Designing a minibinder for a bacterial VOC domain-containing protein

A tyrosine projects from a helix at one side of the site on this bacterial VOC domain-containing protein, alongside strands rich in histidine and phenylalanine. The binder, 80 residues long, presents two helices to this surface. All structures and outcomes here are computed, with binding judged from modelled interfaces rather than measured.

Target: MSDPETRQRPANDHQGTATASGVTPHLTTKDALAAVKFYKAAFGAELVFCQMAEDEKRVLHAHLVINGGSVFLHDDFPEYRGGTPAPAPASIALHMQVDDVDAWWTRATRAGAEIAMPLADMFWGDRYGQIKDPWGYVWSLAATATSKKIDNGDTA

Starting binder: SELTASERRKLQYLQYAFIYHAGQILTSIEESVRELERMEASGEASEEEIEAQRRRIERQIERLERLLRFQSRLIAEVLQ

Each design is compared with the parent sequence, the best one up to that point.

1. What does Gln24 to Glu do in the binder's first helix? Predicted binding stays about the same. Gln24 rests against the target's Arg81, and Glu adds a salt bridge to it, but binder Ser28 loses its contact with that arginine. The replacement is not kept.

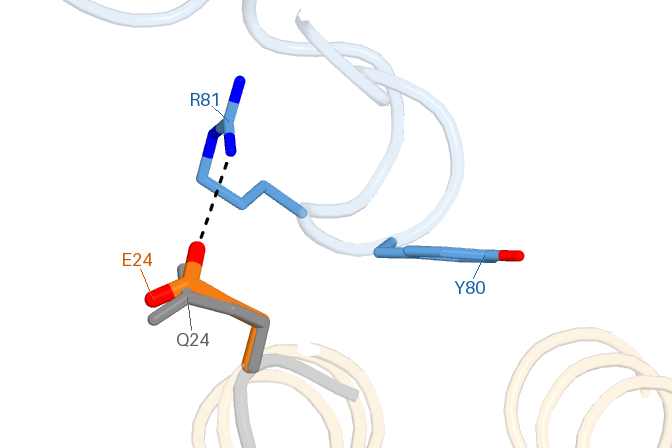
Gln24 to Glu near target Tyr80 and Arg81, with the old side chain gray, the new one orange and target residues blue. In every panel, a dashed line is a polar contact in that particular model; the text follows the consensus of the predictions, so the two can differ.

2. How does the binder fare with Gln12 to Glu, Ile25 to Leu and Phe70 to Leu? It is predicted to bind worse. Position 12 hardly meets the target, and Leu25 still lies against target Tyr80, adding a backbone hydrogen bond. On the second helix, Phe70 covers the target's Ala53 and Glu54, whereas Leu reaches only Glu54. That loss may matter, but no replacement is tested alone.

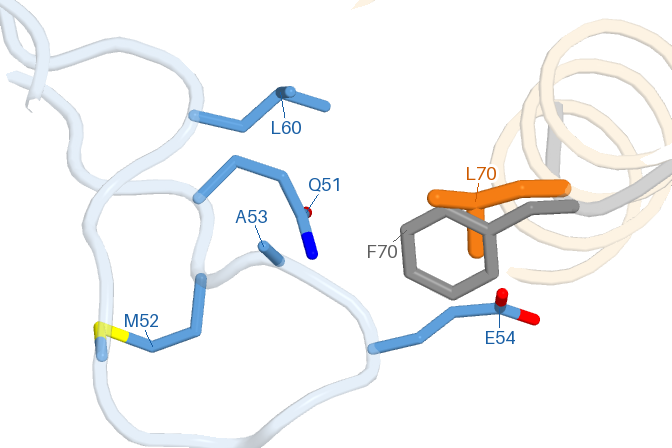
Phe70 to Leu near target Ala53, Glu54 and Leu60.

3. What follows from Ala17 to His, Tyr20 to Asn and Ile25 to Tyr? The calculation strongly disfavors them and finds no reliable placement for the binder. In the parent, Ala17 fits against target Leu60 and His61, Tyr20 against His26 and His74, and Ile25 against Tyr80. Crowding at 17 or losing the ring at 20 could contribute.

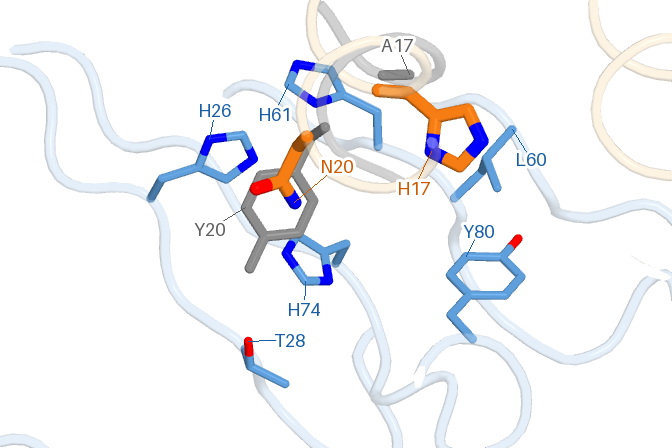
Ala17 to His and Tyr20 to Asn near target His26, Leu60, His61 and His74.

4. What is the effect of His21 to Gly? It is predicted to be very harmful, leaving the binder's position uncertain. His21 hydrogen-bonds to the backbone of target Leu60 and nestles among Leu60, His74, Phe77 and Tyr80. Glycine has no side chain to do either job and tends to loosen helices, so an anchor is probably lost.

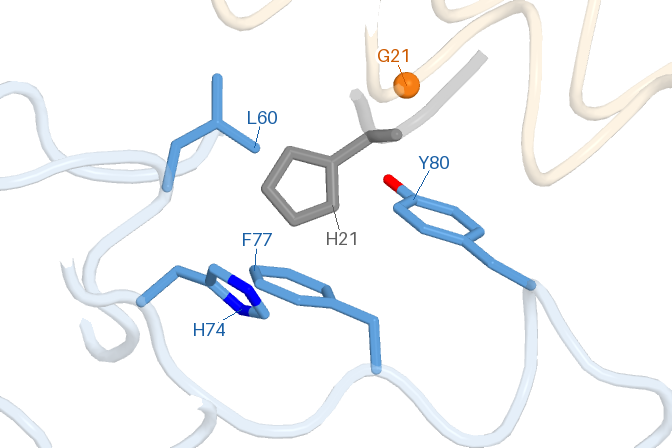
His21 to Gly, overlaid on the parent's pose, near target Leu60, His74, Phe77 and Tyr80.

5. How do Arg56 to Ala, Arg73 to Lys and Leu74 to Ser affect the design? These second-helix replacements are predicted to be harmless but bring no gain, so the parent stays. Arg56's hydrogen bond to the backbone of target Gly82 disappears, as does Arg73's salt bridge to target Glu54, and Ser74 only grazes target Gln51. These contacts seem dispensable, although new packing elsewhere may compensate.

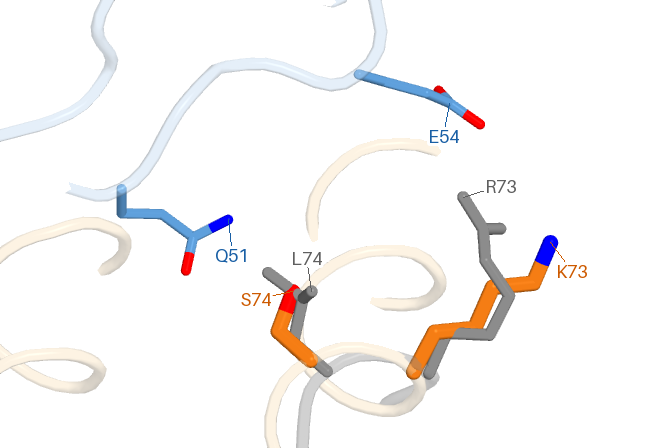
Leu74 to Ser and Arg73 to Lys near target Gln51 and Glu54.

6. What happens with Ile25 to Pro, Arg63 to His and Phe70 to Asp? The design is predicted to bind far worse, with no dependable arrangement of the complex. The original residues touch the target at Tyr80, at Glu79, and at Ala53 and Glu54, respectively. Proline may break the first helix and Asp may repel Glu54, but their effects cannot be separated.

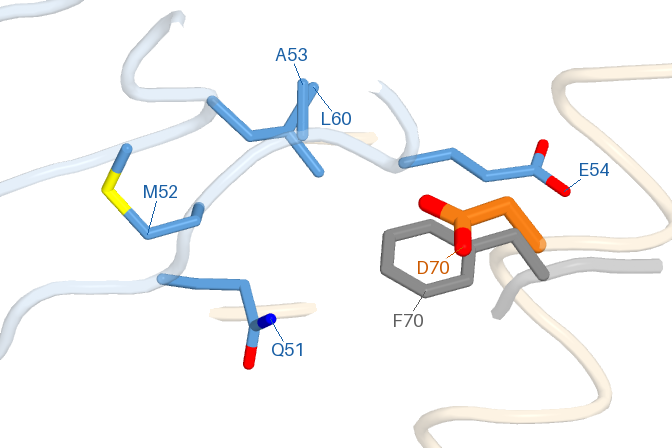
Phe70 to Asp near target Ala53, Glu54 and Leu60.

7. And Phe70 to Glu on its own? The modelled interaction gets much weaker. Glu gives up the ring's contact with target Ala53 and puts a negative charge beside target Glu54, which also loses its salt bridge with binder Arg73. Repulsion and poorer packing are the likely causes.

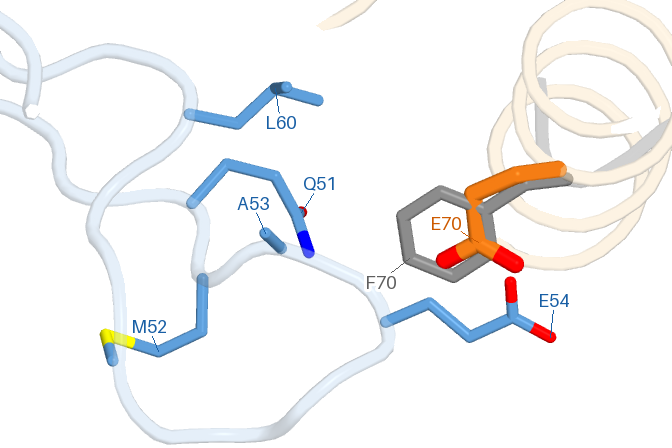
Phe70 to Glu near target Ala53, Glu54 and Leu60.

8. What comes of combining Ala17 to Leu, Ser28 to Thr and Phe70 to Leu? The set is strongly disfavored by the calculation. Leu17 extends to target Gln51, and Thr28 gains a hydrogen bond to the backbone of target Tyr80. However, Leu70 again misses target Ala53, and binder Tyr13 and Leu14 part from target Val48 and Phe49, respectively. The bulkier residue at 17 may shift the helix, though the cause is not isolated.

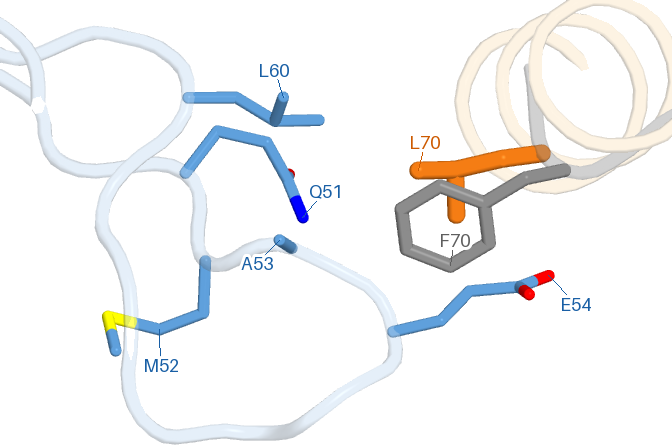
Phe70 to Leu near target Gln51, Ala53 and Glu54.

9. What does Tyr13 to His do in the first helix? Predicted binding is essentially unchanged, and the parent stays. Tyr lies against the target's Val48, Phe49 and His63. His exchanges Val48 for His61 and hydrogen-bonds to His63, apparently an even trade.

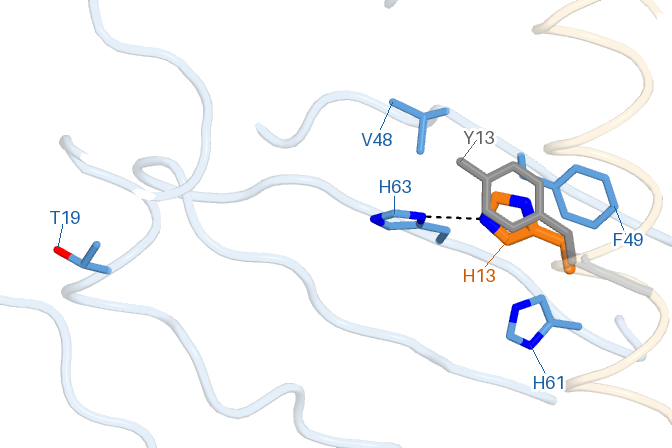
Tyr13 to His near target Val48, Phe49, His61 and His63.

10. How does Leu67 to Asn turn out in the second helix? It is predicted to be harmful. Leu only brushes target Leu60 and Tyr80, and Asn keeps just a faint touch on Tyr80. Such light contacts explain little, but a polar side chain may fit this greasy spot poorly or unsettle the binder's helices.

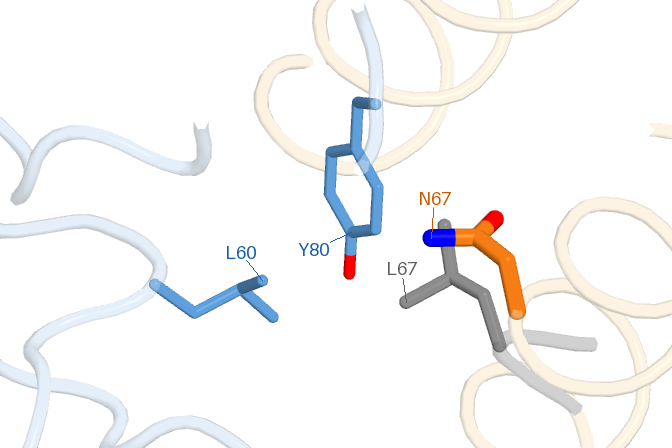
Leu67 to Asn near target Leu60 and Tyr80.

11. What results from Tyr16 to Thr in the first helix? The modelled interaction gets stronger, and this design becomes the parent sequence. Tyr leans on target Phe72, while Thr touches both Phe72 and His61. The smaller side chain may let the helix settle more snugly on the strands.

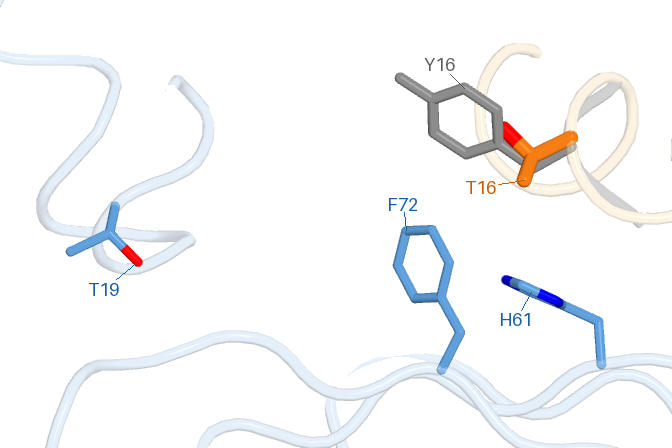
Tyr16 to Thr near target His61 and Phe72.

12. How does the new parent respond to Leu14 to Gly, Tyr20 to His and Arg73 to Leu? It is predicted to bind far worse, and the model cannot place it with confidence. Gly removes the side chain that meets target Phe49 and Gln51, His alters the ring facing target His26 and His74, and Leu cannot form a salt bridge with target Glu54. Since design 5 tolerates losing that bridge, the first-helix replacements are likelier causes.

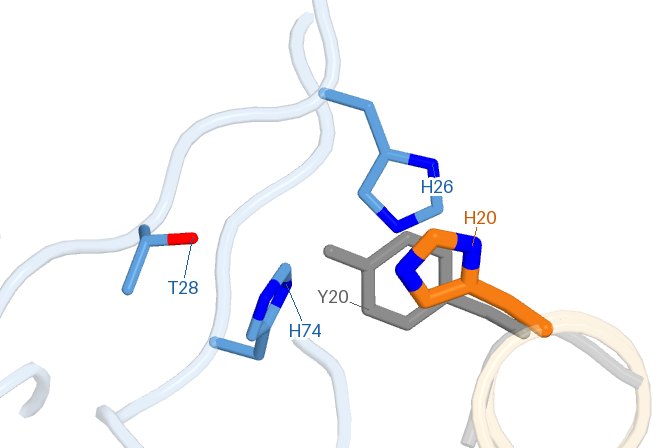
Tyr20 to His, overlaid on the parent's pose, near target His26 and His74.

13. What about Tyr20 to Phe alone? It is predicted to be harmless, with no gain, and is not adopted here. Phe keeps the packing against target His26 and His74 but drops the hydrogen bond that Tyr makes to His74 in this parent. The ring seems to matter more than its hydroxyl.

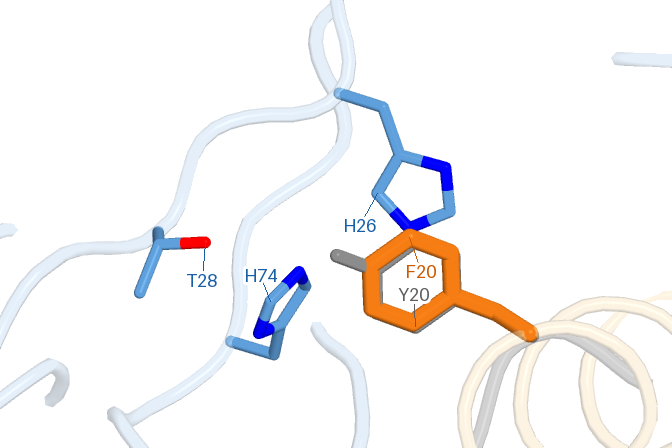
Tyr20 to Phe near target His26 and His74.

14. What do Tyr13 to Asp, Tyr20 to Phe and Leu74 to Lys do together? The design is predicted to bind better, and all three pass into the parent sequence. Asp13 keeps touching target Phe49 and hydrogen-bonds to target His61 and His63, as suits a carboxylate facing histidines. Phe20 packs as in design 13. Lys74 largely leaves target Gln51, which gains a hydrogen bond from binder Gln71. Phe20 is neutral alone, but the effects of Asp13 and Lys74 are not separated.

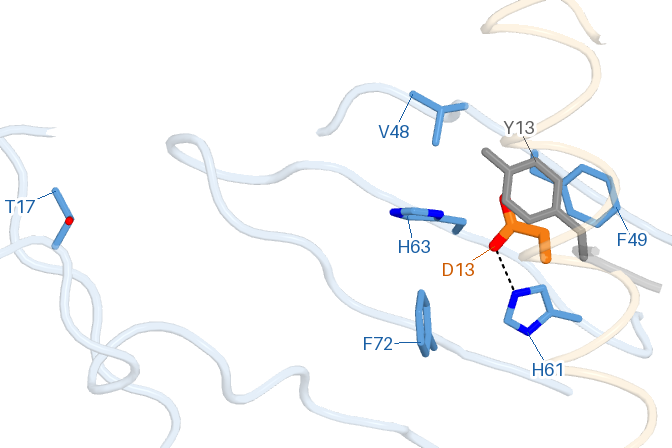
Tyr13 to Asp near target Phe49, His61 and His63.

15. What changes with Asp13 to Leu? The modelled interaction gets weaker, so Asp stays. Leu touches the same target residues plus Phe72, but cannot hydrogen-bond to the histidines, and binder Thr16 loses contact with target His61. Polar pairing appears to be worth more here than extra hydrophobic contact.

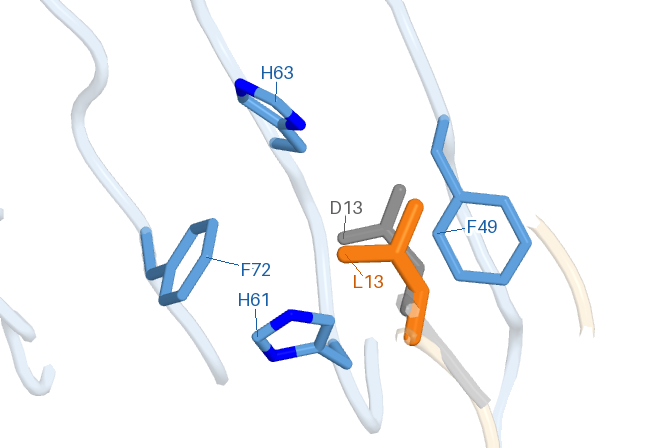
Asp13 to Leu near target Phe49, His61, His63 and Phe72.

16. What is the effect of Glu44 to Asp in the binder's loop? The calculation is indifferent, and the parent stays. Neither side chain makes lasting contact with the target, and the charge is the same.

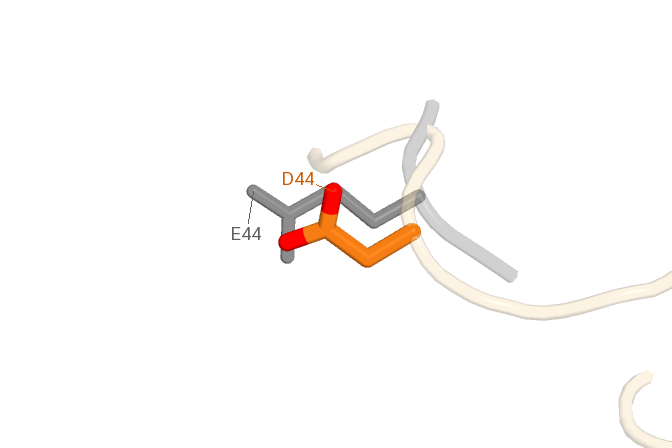
Glu44 to Asp, with no target residue close enough to draw.

Design 14 is the best overall, carrying Tyr13 to Asp, Tyr16 to Thr, Tyr20 to Phe and Leu74 to Lys. It is predicted to bind far better than the starting binder, with a confidently modelled interface.

Final binder: SELTASERRKLQDLQTAFIFHAGQILTSIEESVRELERMEASGEASEEEIEAQRRRIERQIERLERLLRFQSRKIAEVLQ

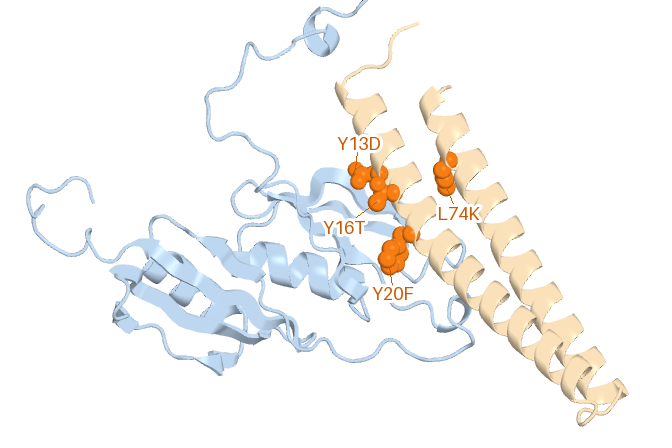
The final complex, with the target pale blue, the binder pale orange and side chains that differ from the start as orange spheres.

On the binder's first helix, the predictions favor His21 among target Leu60, His74, Phe77 and Tyr80, Asp13 paired with target His61 and His63, and a compact Thr16 against target His61 and Phe72. Phe or Tyr serves at 20. Leu14, a small Ala17 and Ile25 also seem worth keeping, though they are only replaced in combinations. On the second helix, the predictions favor Phe70 over target Ala53 and Glu54, supported by a hydrophobic Leu67, while positions 56, 73 and 74 look more forgiving. They argue against glycine at 21, Leu in place of Asp13, Asn at 67, and an acidic residue at 70 beside the target's Glu54.